# Fitting a nanobody to a head-to-tail stopper

The target is a head-to-tail stopper protein, or possibly one domain of it. Its site is a set of largely hydrophobic strands, bordered by loops that mix nonpolar, polar and charged side chains.

Target sequence: MSRHRRGIPAVFDVEHLPFNGTGADDYGNDVESWGEPDPRKFVTFIDPQSDELDLPGHIRDSVDVGIIVLPDFGPVSPRDREVIDGTVYDVVGQPKDYTRIPSLTGGGCYVVTLKVVKSS

Starting nanobody (VHH) sequence: QVQLQESGGGLVQPGGSLRLSCAASGFTFSKSDMYWVRQAPEKGLEWVSTIGLNGRNTYYKDSVKGRFTVSRDNAKNTLYLQMNSLKPEDAAQYYCAKISLVYDDYNDEDYLEEYRGQGTQVTVSS

Numbering runs sequentially along each chain and follows no antibody scheme. All structures, and all verdicts on whether an edit helps binding, are computed rather than measured. Each trial edits the working design, the best binder so far, and is compared with it.

## The CDR3 base and the patch around target Thr44

Binder Lys98, at the base of CDR3, starts with no lasting target contact. What does Lys98Met do?

The ranking hardly moves, and the lysine stays. Methionine finds no partner either, so removing the charge appears to cost little here.

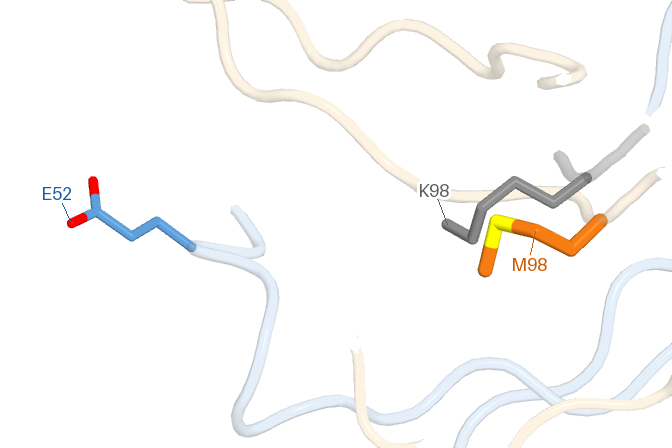
Lys98Met near target Glu52, with the old side chain in gray, the new one in orange and the target's residues in blue. Here and below, any dashes link polar atoms that lie close in one sampled model; the text goes by what most predictions agree on, which may be fewer bonds.

In CDR1, Tyr35 rests against target Ile8 and hydrogen-bonds to target Thr44. What happens when Tyr35Phe removes its hydroxyl?

The modelled interface improves, and Phe35 joins the working design. The ring keeps its contact with Ile8 and now packs against Thr44. A buried hydroxyl must repay the cost of leaving water, and this one's hydrogen bond may be worth less than snug nonpolar packing.

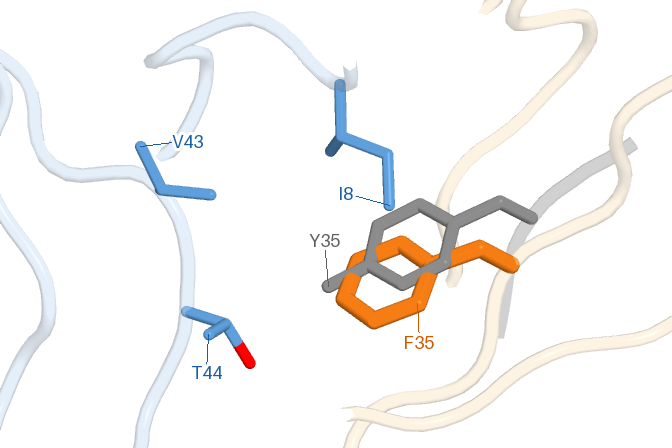
Tyr35Phe beside target Ile8, Val43 and Thr44.

In the updated model, binder Lys98 forms a salt bridge with target Asp51. How does Lys98Ala fare?

It ranks about level and is not kept. Alanine loses the bridge, the binder shifts, and its Leu112 meets target Val111. The new packing may offset the loss, or the bridge may contribute little.

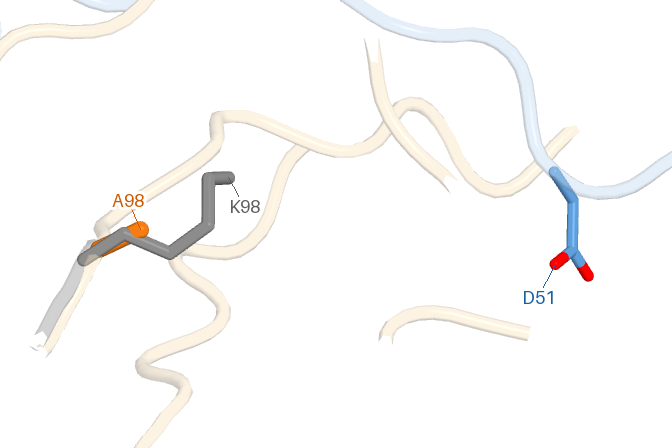
Lys98Ala near target Asp51.

Binder Asp33 touches target Phe12 and hydrogen-bonds to target Thr44 and the Phe45 backbone, while binder Val102 touches target Leu53. What follows from Asp33Phe with Val102Ile?

Predicted affinity holds steady, and neither edit is adopted. Phe33 lies against target Phe12, Thr44 and Phe45, and Ile102 meets target Leu55. Added packing, with some new contacts elsewhere, plausibly balances the lost hydrogen bonds.

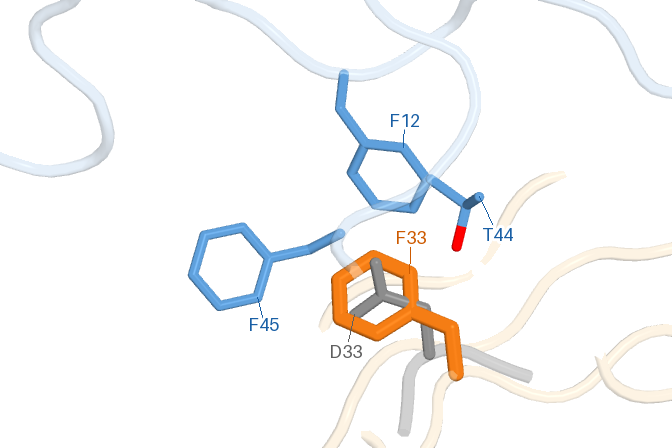
Asp33Phe among target Phe12, Thr44 and Phe45.

## Around target Phe12

Binder Thr50 and Tyr59 in CDR2 both cover target Val11 and Phe12, and binder Lys31 leans on target Ser50. What do Lys31Glu, Thr50Asp and Tyr59Leu do together?

The variant ranks far worse and is discarded. It cannot be placed reliably on the target, so its contacts are unknown. Putting a carboxylate against a hydrophobic patch while removing an aromatic cover is a plausible cause, though no single edit can be blamed.

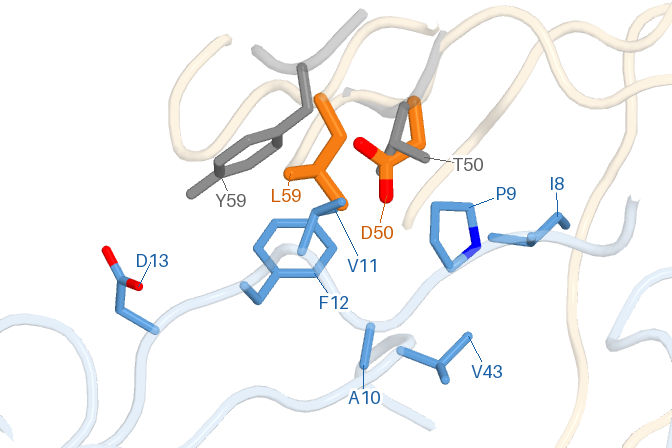
Tyr59Leu and Thr50Asp, laid onto the earlier design's pose, near target Ile8, Val11 and Phe12.

Binder Glu114 lies along target Pro102, Ser103 and Leu104, hydrogen-bonding to the Leu104 backbone. What if Glu114Ile accompanies Asp33Phe, which replaces the hydrogen-bond partner of target Thr44 and Phe45?

The pair underperforms in silico and is dropped. Phe33 contacts target Phe12, Phe42, Thr44 and Phe45, but Ile114 retains only packing with target Leu104. Since Asp33Phe is tolerated alongside Val102Ile, suspicion falls on losing the glutamate's hold on the loop, although that edit is not tested alone.

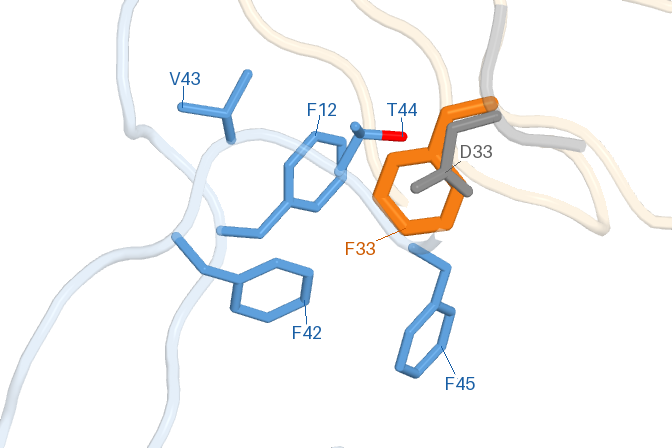
Asp33Phe with target Phe12, Phe42, Thr44 and Phe45.

## CDR3 and its neighbours over the strands

Binder Ile99 touches target Ile68, while binder Asp110 pairs with target Lys96 and rests on target Tyr98. How does Ile99Asp with Asp110Tyr compare?

It is inferior by the score, so the working design stands. The binder repositions, with Tyr110 against target Pro48, Ile59, Arg60 and Val63, and binder Leu101 gaining backbone hydrogen bonds. Asp99 still sits against nonpolar Ile68. That misplaced charge and the lost salt bridge may outweigh the gains.

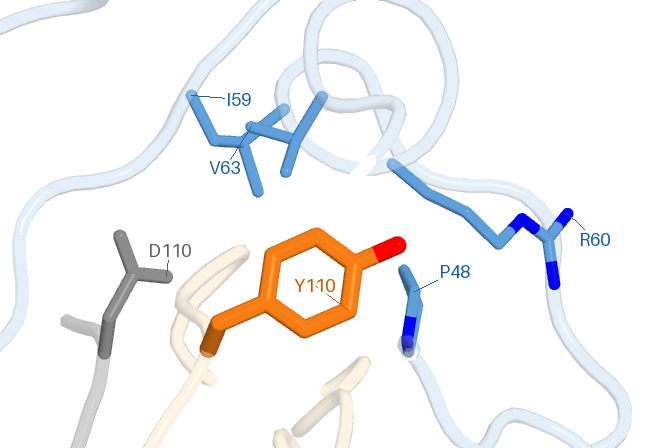
Asp110Tyr, with the old binder laid onto the new pose, near target Pro48, Ile59, Arg60 and Val63.

Binder Phe35 packs against target Ile8 and Thr44, whereas binder Asp108 has no regular partner. What comes of Phe35Tyr with Asp108Gly?

Predicted affinity falls, and both edits are set aside. Tyr35 again hydrogen-bonds to Thr44, and Gly108 makes no stable contact. Undoing the earlier gain at position 35 could explain this, though glycine may also loosen CDR3.

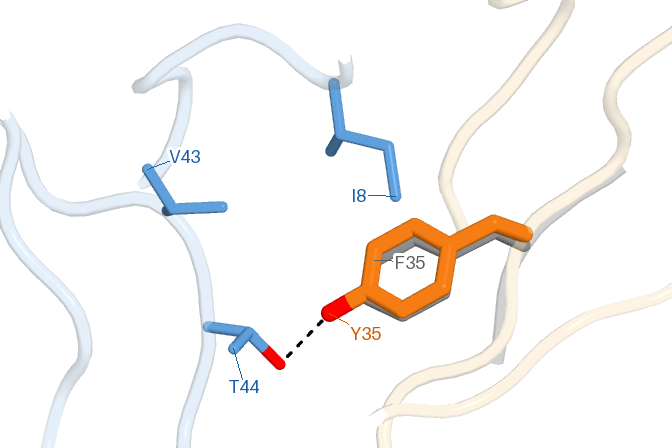
Phe35Tyr beside target Ile8, Val43 and Thr44.

Binder Leu101 contacts target Ile46 and Tyr98, and its neighbour Val102 contacts target Leu53. What is the effect of enlarging both with Leu101Phe and Val102Ile?

This variant outperforms the working design in silico and replaces it. Phe101 keeps the leucine's partners and adds target Lys96 and Val111, while Ile102 moves to target Leu55. The broader ring probably covers the hydrophobic strands more fully, but the credit belongs to the pair.

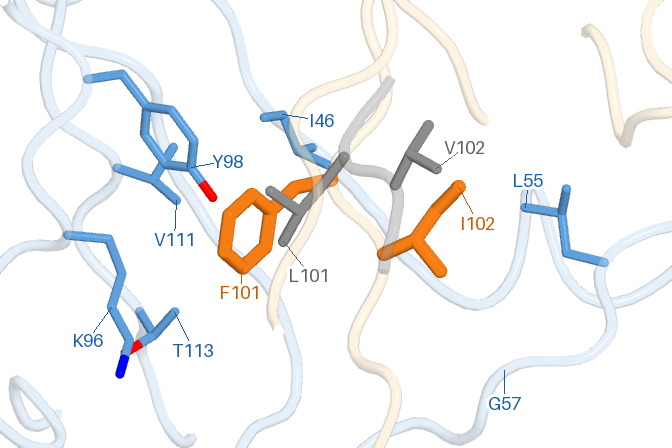
Leu101Phe and Val102Ile with target Ile46, Leu55, Lys96, Tyr98 and Val111.

The binder's own Leu53, in CDR2, has no persistent target contact. Does Leu53Ser matter?

The ranking is essentially unchanged, and leucine remains. Serine is equally unengaged, and the contacts gained and lost elsewhere seem to add up to little.

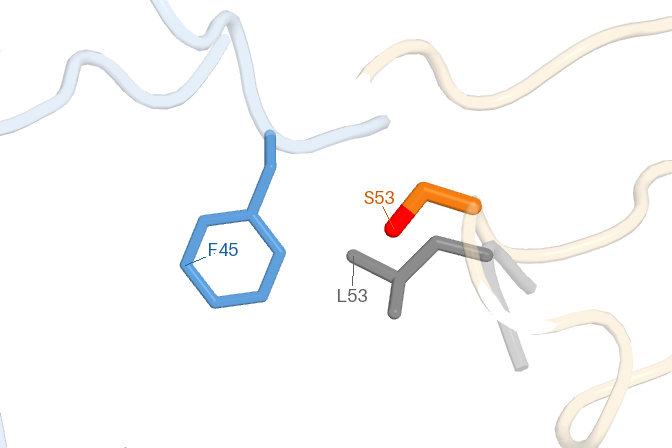
Leu53Ser near target Phe45.

Binder Ile99 still rests on target Ile68. What does moving its branch point with Ile99Leu do?

The designs are comparable by the score, so isoleucine stays. Leu99 reaches target Thr44 and Leu104 as well as Ile68, while binder Asp110 loses a salt bridge to target Arg60. Either aliphatic shape seems to suit this spot.

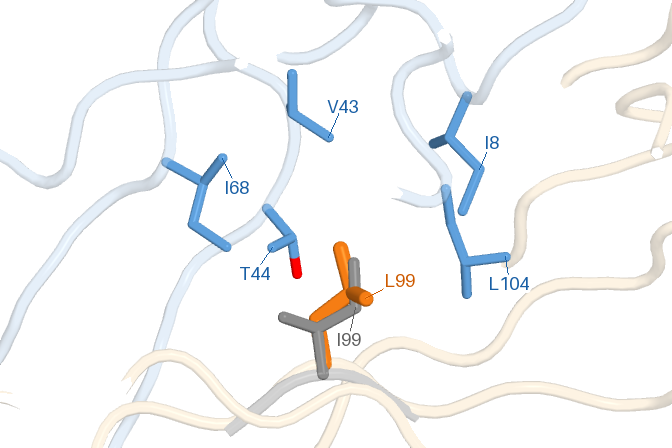
Ile99Leu among target Thr44, Ile68 and Leu104.

## CDR1 and the charged rim

Binder Asp105 forms a salt bridge with target Arg60. What happens when Asp105Ser is combined with Phe35Tyr, at the ring facing target Ile8 and Thr44?

The modelled interface deteriorates, and neither edit is kept. Ser105 touches target His58 in place of the bridge, and Tyr35 resumes its hydrogen bond to Thr44. This agrees with a preference for phenylalanine, leaving the cost of the lost bridge uncertain.

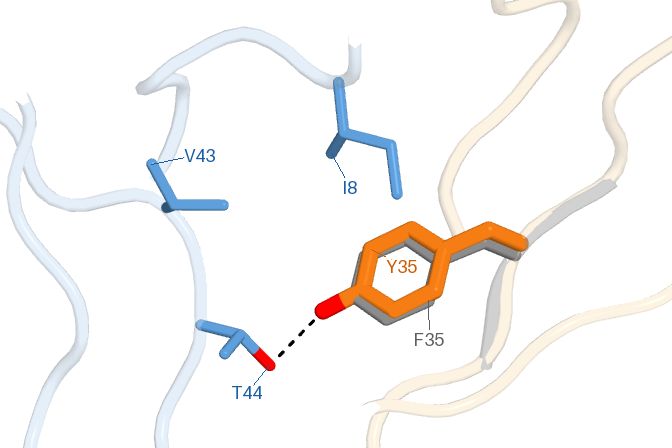
Phe35Tyr with target Ile8, Val43 and Thr44.

Binder Asp110 now bridges to target Arg60 and Lys96, while binder Ser32 only grazes target Ser50. How do Ser32Phe and Asp110Gly fare?

They rank worse and are dropped. Gly110 keeps just a backbone hydrogen bond to target Tyr98, and Phe32 merely brushes target Ser50 and Glu52. The binder shifts, its Thr28 and Lys31 letting go of Ser50 and its Lys98 losing the bridge to target Asp51. Lost charge pairing, added bulk or both could be responsible.

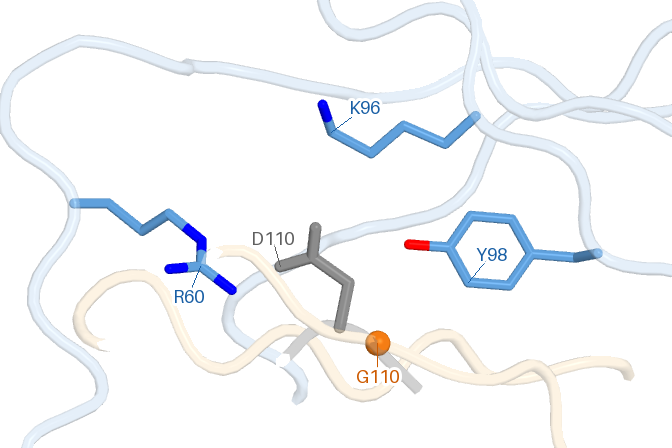
Asp110Gly near target Arg60, Lys96 and Tyr98.

In CDR1, Phe27 skims target Ser50 and Asp51, Asp33 hydrogen-bonds to target Thr44 and Phe45, and Phe35 covers target Ile8 and Thr44. What do Phe27Thr, Asp33Met and Phe35His produce?

Predicted affinity falls, leaving the working design in place. Thr27 gains hydrogen bonds to the target loop. Met33, however, trades its hydrogen bonds for packing, and His35 holds only Ile8. Gains at the edge may fail to repay the changes around Thr44.

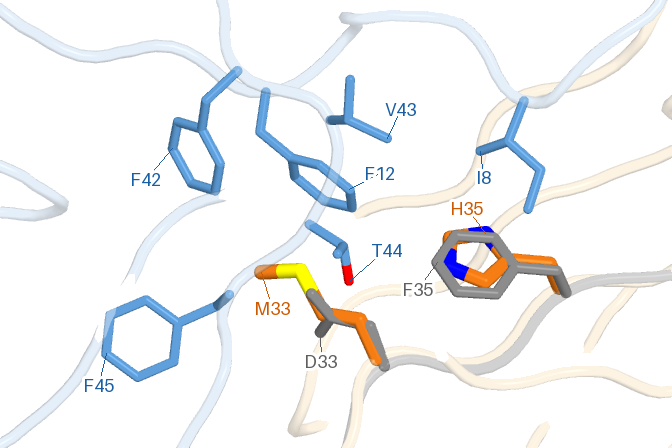
Asp33Met and Phe35His with target Ile8, Phe12, Thr44 and Phe45.

## The CDR2 turn and the CDR3 tip

Binder Gly55 makes no sustained contact with the target. What does adding a charge through Gly55Asp do?

The variant ties in silico and is not adopted. Aspartate also stays clear of the target, presumably facing water.

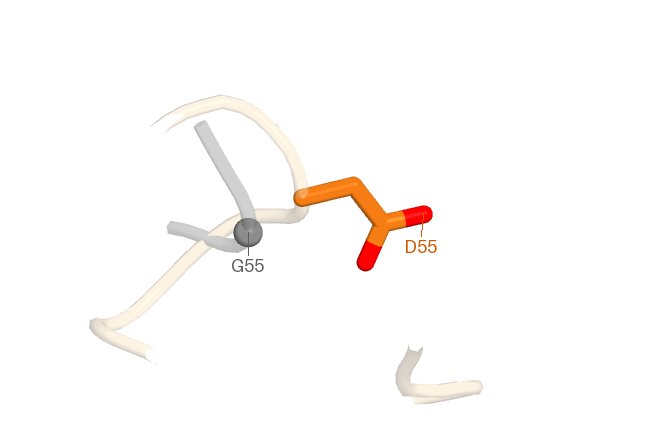
Gly55Asp, with no target residue close enough to draw.

Binder Asn57 lightly touches target Phe12, and binder Asp105 pairs with target Arg60. What if Gly55Asp comes with Asn57Gly and Asp105Glu?

Predicted affinity rises, and all three edits enter the working design. Their own contacts do not explain it: Asp55 and Gly57 have no steady partners, and Glu105 gives up the bridge and just grazes target Gly57.

Elsewhere, binder Arg56 now lies on target Phe12 and forms a salt bridge with target Asp85, and binder Leu53 meets target Phe45, although binder Phe101 leaves target Lys96 and Tyr98. The edits may let CDR2 settle differently. Gly55Asp is neutral alone, so the gain seems to need at least one of the others.

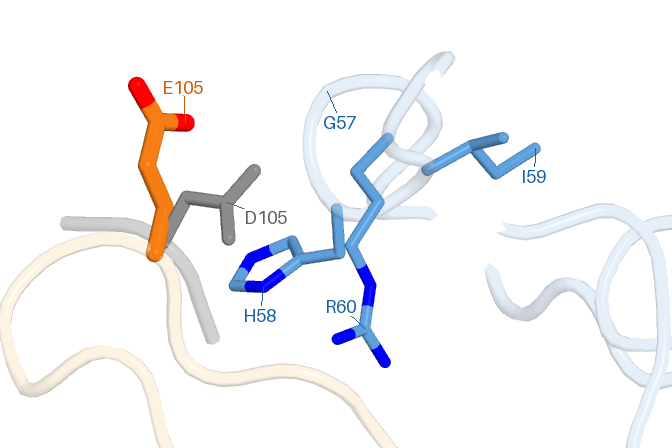
Asp105Glu near target Gly57, His58 and Arg60.

## Target Thr44 and the loop beyond it

Binder Tyr103 lies against target Arg60 and makes a backbone hydrogen bond to target His58. What results from Tyr103His with Phe35Leu, which removes the ring over target Ile8 and Thr44?

The combination is inferior by the score and is not retained. Leu35 reaches only Ile8, and His103 scarcely meets Arg60. Both smaller side chains probably leave surface uncovered, and their effects cannot be separated.

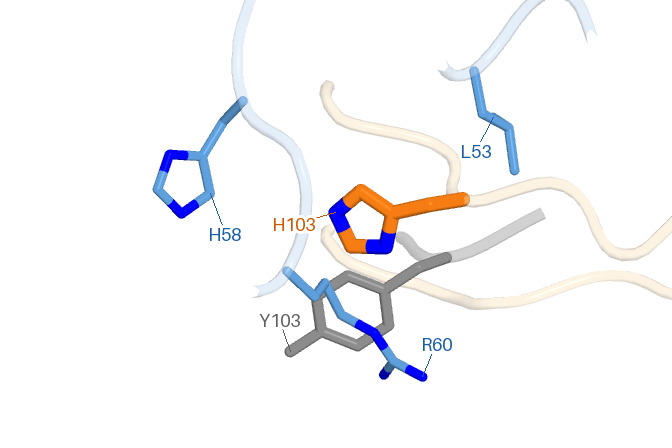
Tyr103His near target Leu53, His58 and Arg60.

Binder Phe27 brushes target Ser50 and Asp51, binder Ser100 hydrogen-bonds to that aspartate, and binder Asp33 engages target Phe12, Thr44 and Phe45. What do Phe27Asn, Asp33Gln and Ser100Asn do?

The modelled interface deteriorates sharply, and the edits are discarded. Gln33 preserves the hydrogen bonds but leaves Phe12, Asn100 switches to target Gln49, and Asn27 hardly reaches Asp51. The binder shifts, and its Thr28 and Lys31 lose target Ser50. Longer side chains at 33 and 100 may push the loops out of register, though no edit is isolated.

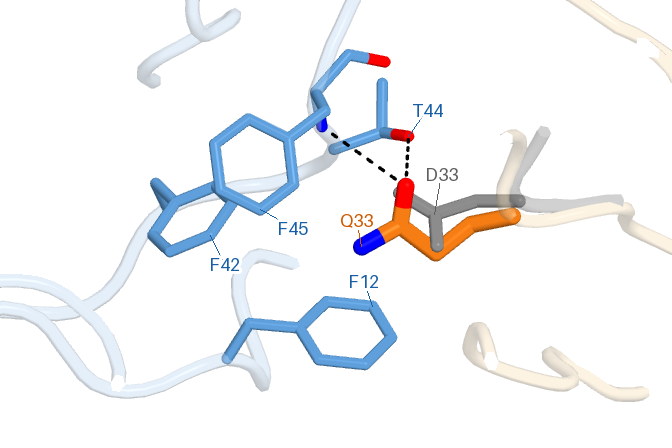
Asp33Gln with target Phe12, Phe42, Thr44 and Phe45.

## The whole interface

The best design carries Tyr35Phe, Gly55Asp, Asn57Gly, Leu101Phe, Val102Ile and Asp105Glu. It ranks far better than the start, and its interface is predicted with confidence.

Its sequence: QVQLQESGGGLVQPGGSLRLSCAASGFTFSKSDMFWVRQAPEKGLEWVSTIGLNDRGTYYKDSVKGRFTVSRDNAKNTLYLQMNSLKPEDAAQYYCAKISFIYDEYNDEDYLEEYRGQGTQVTVSS

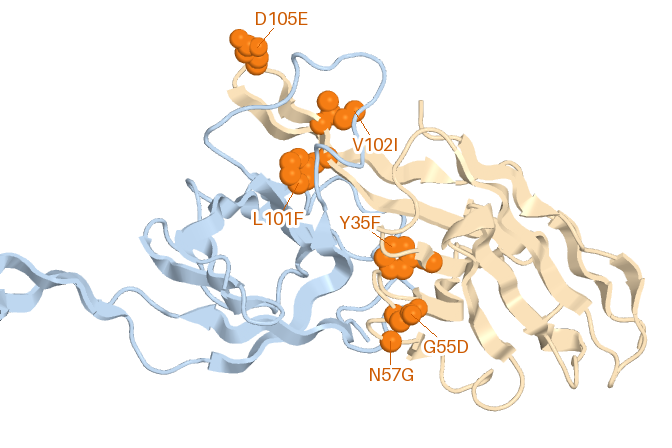
The final complex, with the target in pale blue, the binder in pale orange and side chains that differ from the start as orange spheres.

The predictions favor a binder with a hydrophobic centre. The clearest preference is phenylalanine at 35, over target Ile8 and Thr44. Isoleucine or leucine at 99 suits target Ile68, and Phe101, introduced with Ile102, covers target Ile46, Val111 and Thr113. Binder Trp47, Thr50 and Tyr59 cover the target stretch from Ile8 to Phe12.

Around that centre, the models favor well-placed polar groups. Binder Asp33 hydrogen-bonds to target Thr44 and Phe45, although phenylalanine is tolerated there in one pairing. Ser100 meets target Asp51, Arg56 target Asp85, Tyr103 and Asp110 target Arg60, and Glu114 the target Leu104 backbone. Binder positions 53, 55 and 98 tolerate the single edits tried.

Mostly on the evidence of combined edits, the predictions argue against carboxylates at binder positions 50 and 99, smaller or more polar side chains at 35, losing the acids at 110 and 114, and lengthening 33 and 100 together. Extra contacts alone do not ensure a better predicted interface.